Mutating a nanobody against a self-protective colicin-like immunity protein

The target is the self-protective colicin-like immunity protein from Bacteroidales.

Target sequence: MASLDELIRQDEEENQQELAFIRSQIPADMKEFFSDSDILYIMDAIVDYYYSSGILEGDDEEVDIDMEKVADYVCKQAKKDNVGTFDPQDVFFIVQADLDYQEQNL

Starting nanobody, numbered sequentially along the chain: QLQLVESGGGLVQAGGSLRLSCTASGSAPIMGWFRQGPGKEREFVAYIDTSYGRAYYADSVKGRFTISRDNAKNTLYLQMNSLKSEDTAVYYCAARFIEGGKIKRVWGKGTRVTVSS

Folding the sequences together gives this model.
């Protein structure tokens, strides 16, 4: 069984892979607007949406992802957490890139 | 097709402990456990994600159950402590993944846990 330190390092490596993918997929003008820490925050907020919305707890075989709701949630959380004020349309592209990344694991 | 194989169920006395395992045939970003007790609907127990290792628990098991994952082995664990008779159920491993803009789920066959008083 891997140690706690080893599991934390594995998680960090996976986050950096996703960060690089997202940066490669978003429009060029957005790359300079969002810092690495902004994108990492957004990635965490997307996961938080899935858990806090209750969609994972249901008995449904499939659940549609409403990317506008995800982007809106992320923007509200970023403002609440004093991370920044993001445009939901910009965050939408990051959400889309995140979904594309997650689908590669199939 | 992603496949999930559970193990570790059995008969245990109240107050005892069991550890369930679930081995996945591939990677999934979100894995967890559900359970279905006699005469009850299937209910959420716990989830863990692969990116941040964040765990979420049903209120009924908080403080007693611990979910963990070994990403290198695609294996999910559920450590169940301080077991009660109401924990008697078939425990199902579940994985969620994203495909075609949808969150989809696959189930294992389940492993039975019986808690005797």
């Amino acid at each position: 069984m891997a140690s706690l330190d080893e599991l934390i390092r594995q998680d960090e490596e996976e986050n950096q892979q996703e960060l690089a993918f997202i940066r490669s997929q978003i429009p060029a003008d957005m790359k300079e607007f969002f810092s690495d820490s902004d994108i990492l925050y957004i990635m965490d907020a997307i996961v938080d949406y899935y858990y806090s919305s209750g969609i994972l707890e249901g008995d449904d075989e499939e659940v549609d992802i409403d990317m506008e709701k995800v982007a809106d949630y992320v923007c509200k959380q970023a403002k609440k957490d004093n991370v920044g004020t993001f445009d939901p349309q910009d965050v939408f592209f990051i959400v889309q890139a995140d979904l594309d990344y997650q689908e590669q694991n199939l | 097709q992603l496949q999930l194989v559970e193990s570790g169920g059995g008969l245990v006395q109240a107050g005892g402990s069991l550890r369930l395992s679930c081995t996945a045939s591939g990677s999934a970003p979100i894995m967890g456990w559900f359970r279905q007790g006699p005469g009850k609907e299937r209910e959420f127990v716990a989830y863990i994600d692969t990116s941040y290792g964040r765990a979420y628990y049903a209120d009924s098991v908080k403080g007693r159950f611990t979910i963990s994952r070994d990403n290198a082995k695609n294996t999910l664990y559920l450590q169940m402590n301080s077991l009660k008779s109401e924990d008697t159920a078939v425990y199902y491993c579940a994985a969620r993944f994203i495909e075609g803009g949808k969150i989809k789920r696959v189930w294992g066959k389940g492993t039975r846990v019986t808690v005797s008083s």

Nothing here has been assayed; all structures and effects on binding are a model's predictions.

1. Y52→G removes a CDR2 side chain that rests against target D44. The complex is predicted to stay about as stable as the reference, the best design so far, which at this point is the starting nanobody. Glycine makes no lasting contact, so the tyrosine probably contributes little here.

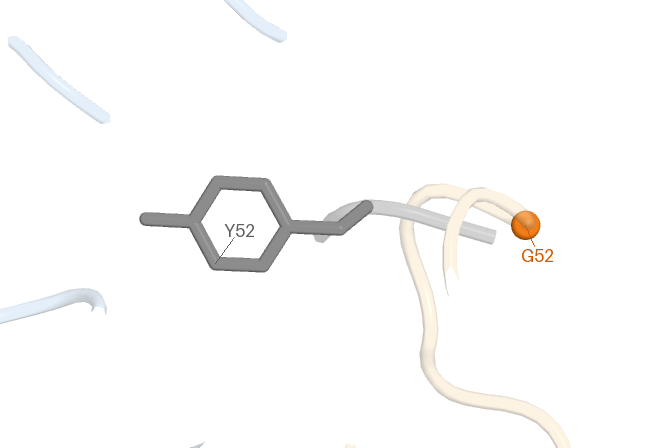
Y52→G, with the old binder overlaid on the new pose and no target residue near enough to draw; close-ups show old side chains in gray, new ones in orange and target residues in blue. The close-ups each come from a single predicted structure, whose polar contacts are dashed; a bond that most other predictions lack is treated as absent in the text.

2. G100→N adds a side chain in CDR3, where the glycine backbone hydrogen-bonds to target E103. In terms of predicted binding, the design is on par with the reference. Its pose is uncertain, leaving the fate of that bond unknown.

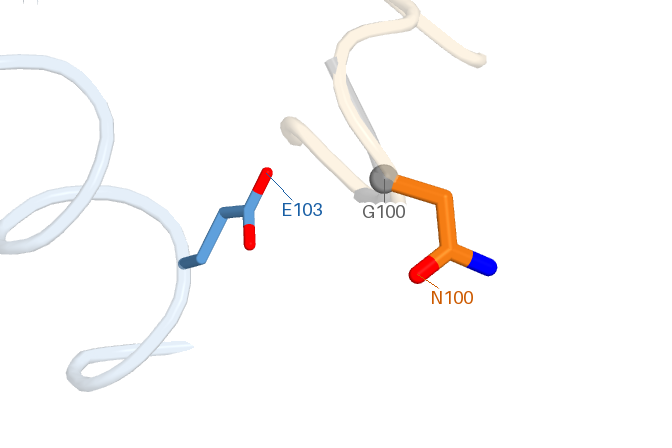
G100→N beside target E103.

3. Y47→N replaces a tyrosine just before CDR2 that lies against target Y51 and L56 and hydrogen-bonds to the L56 backbone. According to the model, the mutation likely diminishes binding. No reliable pose emerges, but a short, polar amide plausibly cannot cover these hydrophobic side chains as the ring does.

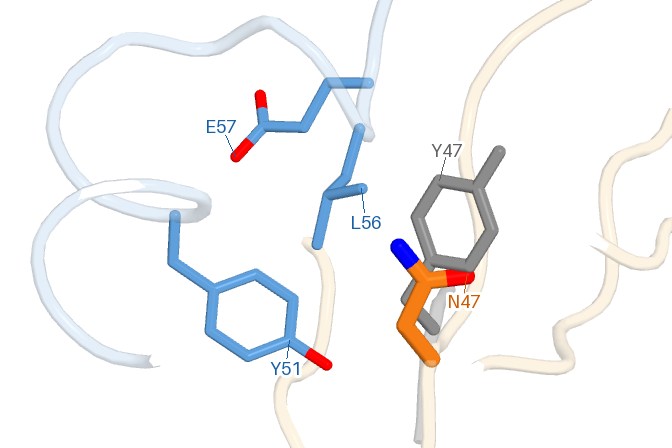
Y47→N with target Y51, L56 and E57.

4. S51→G trims a CDR2 serine that only grazes target D11 and N15. The resulting nanobody is predicted to bind about as tightly as the reference. The glycine backbone hydrogen-bonds to target N15, and contacts appear elsewhere with target L7, D11 and Q102. Binder D49 and I103 lose hold of target Y51 and L56, respectively, so gains and losses may cancel.

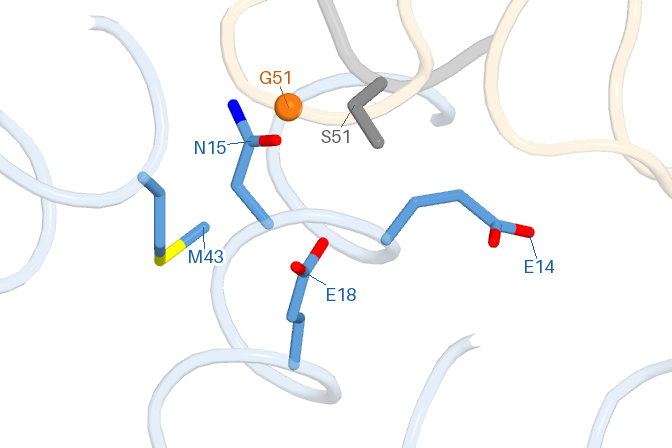
S51→G with target E14, N15, E18 and M43.

5. F97→Q exchanges a CDR3 phenylalanine that leans on target L106. The variant's computed affinity decreases. Its pose is unresolved, though a polar glutamine is presumably a poorer partner for leucine than an aromatic ring is.

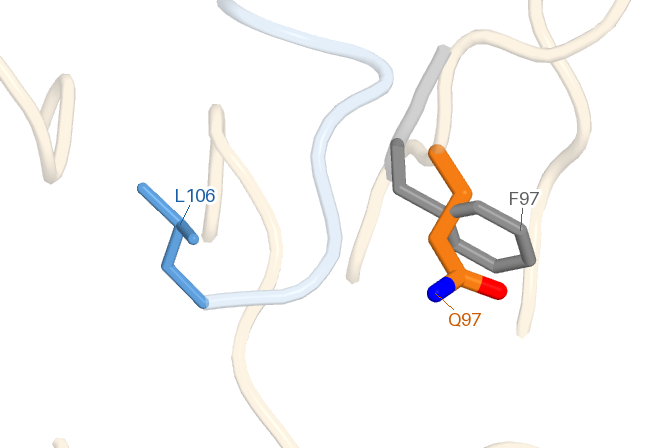
F97→Q beside target L106.

6. Y52→L puts an aliphatic side chain in place of the CDR2 ring that touches target D44. The modelled complex holds about as well as before. The leucine cannot be placed reliably, but the outcome agrees with Y52→G in suggesting that the starting nanobody depends little on this ring.

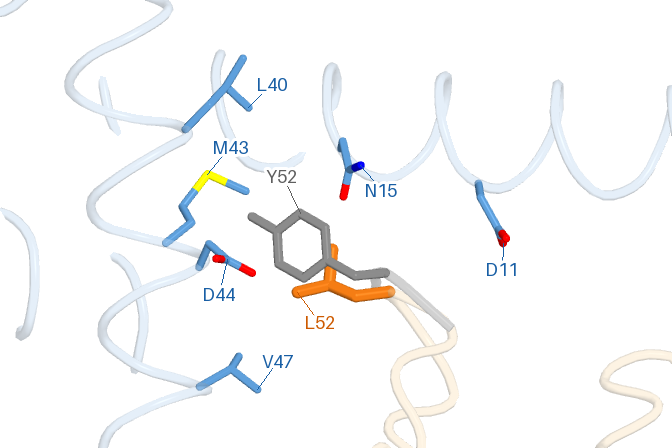
Y52→L with target D11, N15, L40, M43, D44 and V47.

7. D49→S shortens a CDR2 aspartate that sits against target V47 and Y51 and hydrogen-bonds to the latter through its backbone. As a binder, the design is expected to be inferior to the reference. With no dependable pose, the contacts cannot explain the loss.

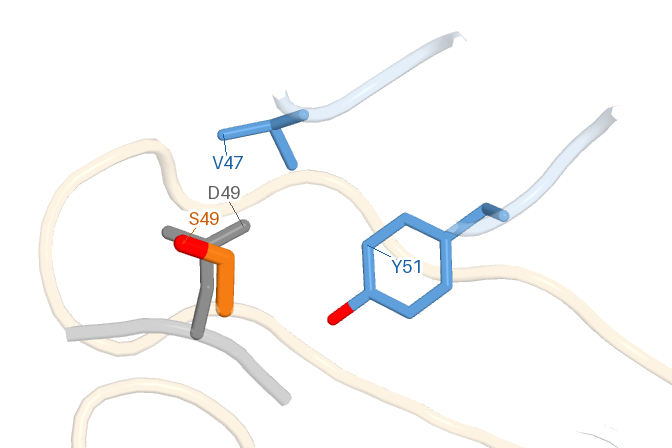
D49→S with target V47 and Y51.

8. G101→L enlarges a CDR3 glycine whose backbone hydrogen-bonds to the backbone of target I65 and to target E103. The model suggests essentially no effect on binding. Leucine keeps the I65 bond and reaches target M67, while binder R96 gains bonds to the target backbone. Lost contacts with target E103, D64 and L56 may offset these gains.

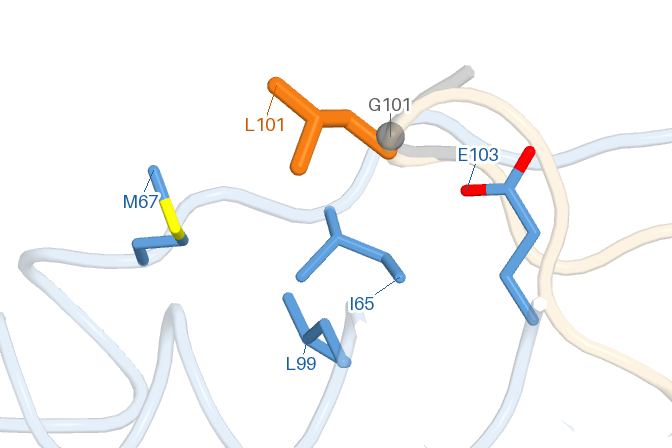
G101→L with target I65, M67, L99 and E103.

9. P29→N replaces a CDR1 proline that brushes target Q102. The result is modelled as about as tight a binder as the reference. Asparagine hydrogen-bonds to both the side chain and the backbone of Q102, but these bonds may only repay the cost of displacing water from the polar groups.

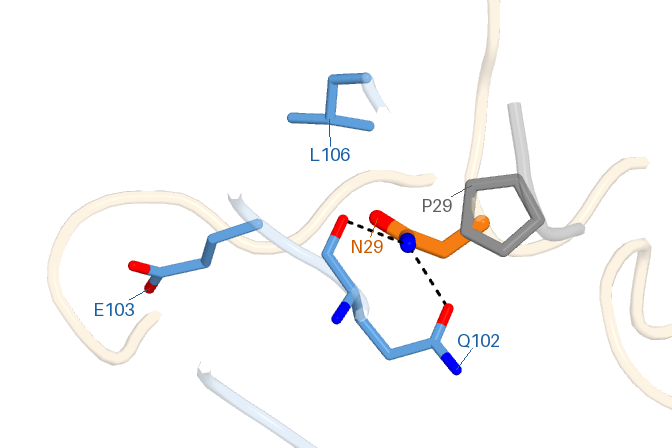
P29→N with target Q102, E103 and L106.

10. Y56→E puts an acid just after CDR2, where the tyrosine contacts target Y51. Predicted affinity is maintained. The new geometry is uncertain, but this ring appears more dispensable than that of binder Y47, which meets the same target residue.

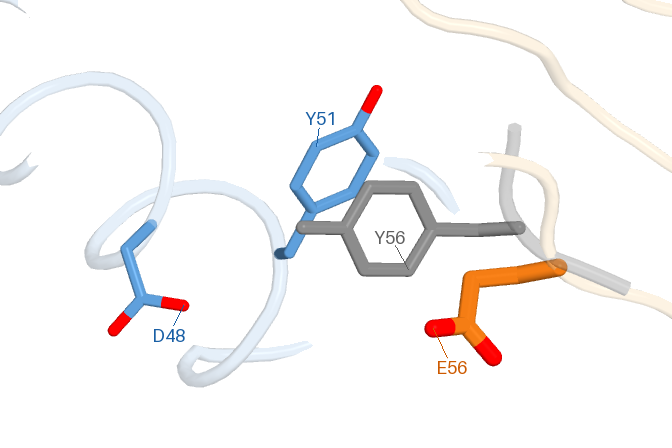
Y56→E with target D48 and Y51.

11. S51→Y installs a large ring at the CDR2 serine that skims target D11 and N15. The complex is computed to remain about as stable as before. The new tyrosine lies against target E18, V47 and Q102 and hydrogen-bonds to Q102, while binder I103 parts from target L56. As with glycine here, new contacts seem to be traded for existing ones.

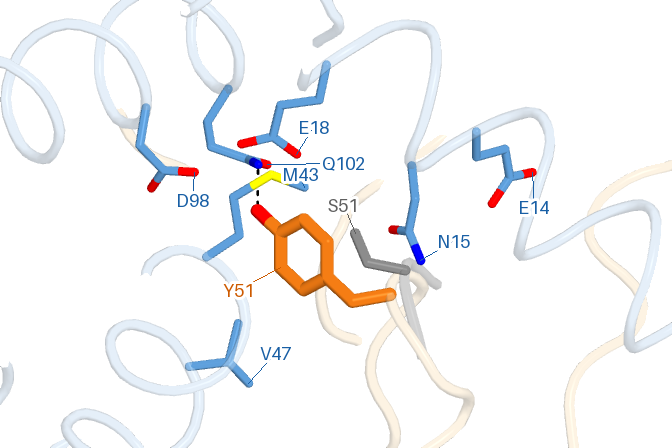
S51→Y with target E14, N15, E18, M43, V47, D98 and Q102.

12. R96→Y replaces a CDR3 arginine that presses on target L56 and hydrogen-bonds to the target backbone at L56 and G58. In predicted binding, the design is far superior, and it becomes the reference. Tyrosine keeps both interactions with L56 and gives up G58. Binder I30, R54 and N71 gain contacts with target Y50, Y51 and E14, respectively, while binder F34, Y47 and D49 shed some of theirs. A rigid, uncharged ring may suit the leucine better than a flexible cation does, although the wider resettling could also contribute.

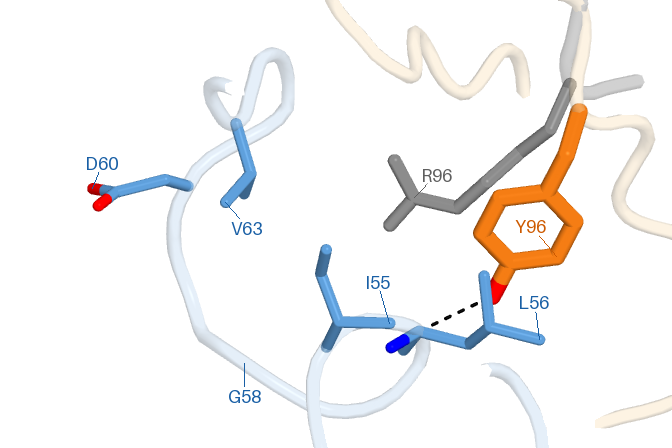
R96→Y with target I55, L56, G58, D60 and V63.

13. D49→A, made with Y96 in place, removes the carboxylate from the CDR2 residue that touches target V47 and bonds through its backbone to target Y51. By the model's account, this likely enhances binding, and the mutation is carried forward. Alanine retains both contacts, so the gain may come from presenting a nonpolar group to a hydrophobic patch. Serine also removes the charge yet fares poorly, perhaps because it remains polar or because that design still has R96.

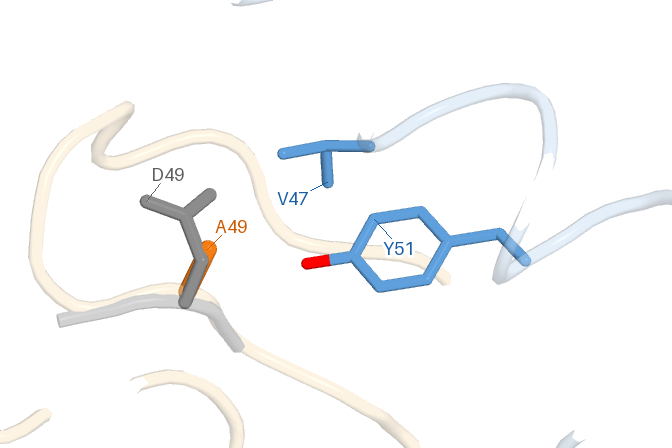
D49→A with target V47 and Y51.

14. R105→H alters a CDR3 arginine that hydrogen-bonds to the target backbone at L56, G58 and D60, and holds target E61 by a salt bridge and backbone pairing. The resulting nanobody is predicted to bind far more loosely than the reference. Histidine keeps the backbone bonds to D60 and E61 but loses the others and the salt bridge. CDR2 contacts also slip, although binder K102 gains a salt bridge to target E62. Histidine probably lacks the reach and charge to grip this acidic loop.

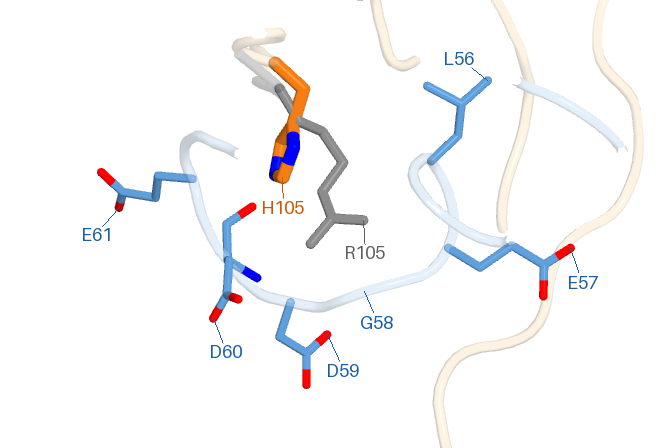
R105→H with the target loop from L56 to E61.

15. P29→Y places an aromatic ring at the CDR1 proline that lightly touches target Q102. Computed affinity increases, and the design becomes the reference. Tyrosine nestles against target V47, Y50 and Q102, while binder F34 and Y47 gain contacts with target E57, and binder I98 with target E103. Covering hydrophobic surface seems more useful here than the hydrogen bonds asparagine offers in the starting background.

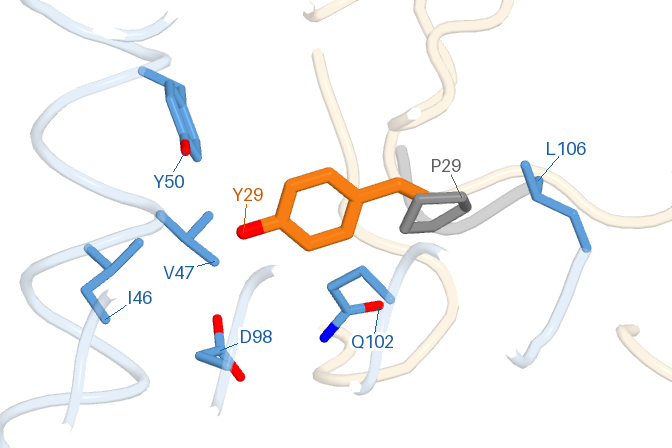
P29→Y with target I46, V47, Y50, D98, Q102 and L106.

16. R54→P replaces a CDR2 arginine that forms a salt bridge with target D44 and bonds through its backbone to target Y51. The predicted complex stays about as strong, and the reference is unchanged. Proline preserves the backbone bond, and binder Y77 picks up target M1. The lost salt bridge is apparently worth little, or is compensated.

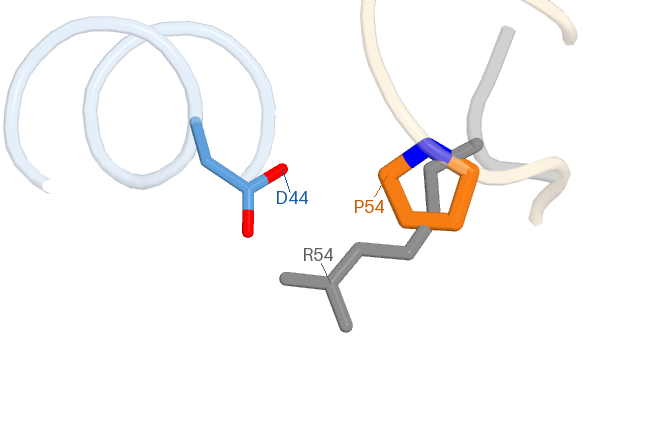
R54→P beside target D44.

17. E99→P changes a CDR3 glutamate in only marginal contact with target E103. In modelled binding, the design is inferior to the reference. Proline makes equally little contact, but binder I98 loses target E103 and binder K102 loses target V63. Its restricted backbone may distort the loop that positions these neighbours.

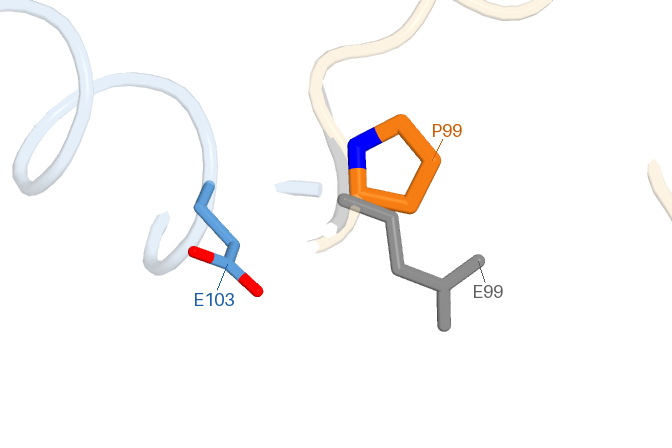
E99→P beside target E103.

18. G53→R adds a long cationic side chain at a CDR2 glycine with no persistent target contact. The model indicates that binding is likely enhanced, and the design becomes the reference. Arginine lies along target I8 and forms a salt bridge with target D11, plausibly matching its aliphatic stem and charged tip to this helix. Binder Y52 also gains contacts with target D48 and Y51, while binder I30 leaves target Y51 and binder R54 loses its bridge to target D44.

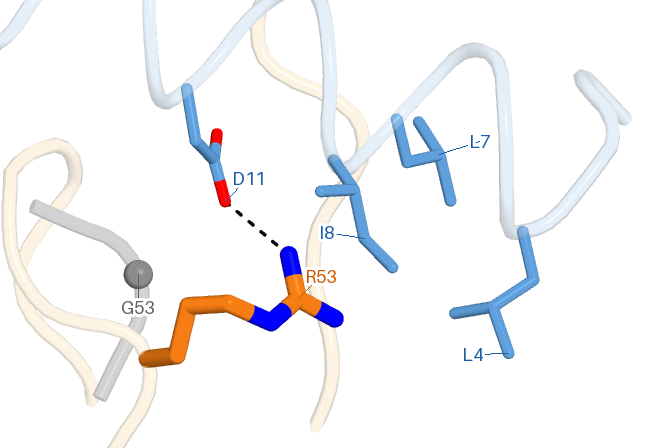
G53→R with target L4, L7, I8 and D11.

The best design overall carries P29→Y + D49→A + G53→R + R96→Y and is predicted to bind far better than the starting nanobody.

Final sequence: QLQLVESGGGLVQAGGSLRLSCTASGSAYIMGWFRQGPGKEREFVAYIATSYRRAYYADSVKGRFTISRDNAKNTLYLQMNSLKSEDTAVYYCAAYFIEGGKIKRVWGKGTRVTVSS

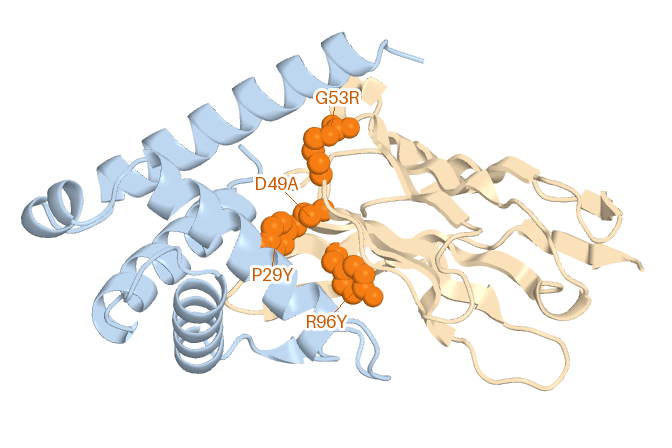
The whole final complex, with the target in pale blue, the binder in pale orange and the side chains that differ from the start as orange spheres.

The predictions favor a binder that meets both the hydrophobic and the acidic parts of the target segment from I55 to I65. Binder Y47, Y96 and I103 gather around target L56, with tyrosine the better of the residues tried at 47 and 96. Arginine is favored at binder position 105, where it engages the loop backbone and target E61. Binder G101, I103 and R105 also pair their backbones with this segment.

Along the target helices, the predictions favor an aromatic ring at binder position 29 against target V47, Y50 and Q102, a small nonpolar residue at 49 beside target V47, and arginine at 53 to reach target I8 and D11. Binder positions 51, 52, 54, 56, 100 and 101 tolerate the mutations tried, though Y52 is more engaged in the final complex and may matter more there.

The model disfavors polar amides in place of binder Y47 or F97 and serine at 49, all tested on the starting nanobody, as well as proline at 99 and, especially, histidine at 105. Added contacts alone do not ensure better predicted binding, particularly when existing ones are lost in exchange.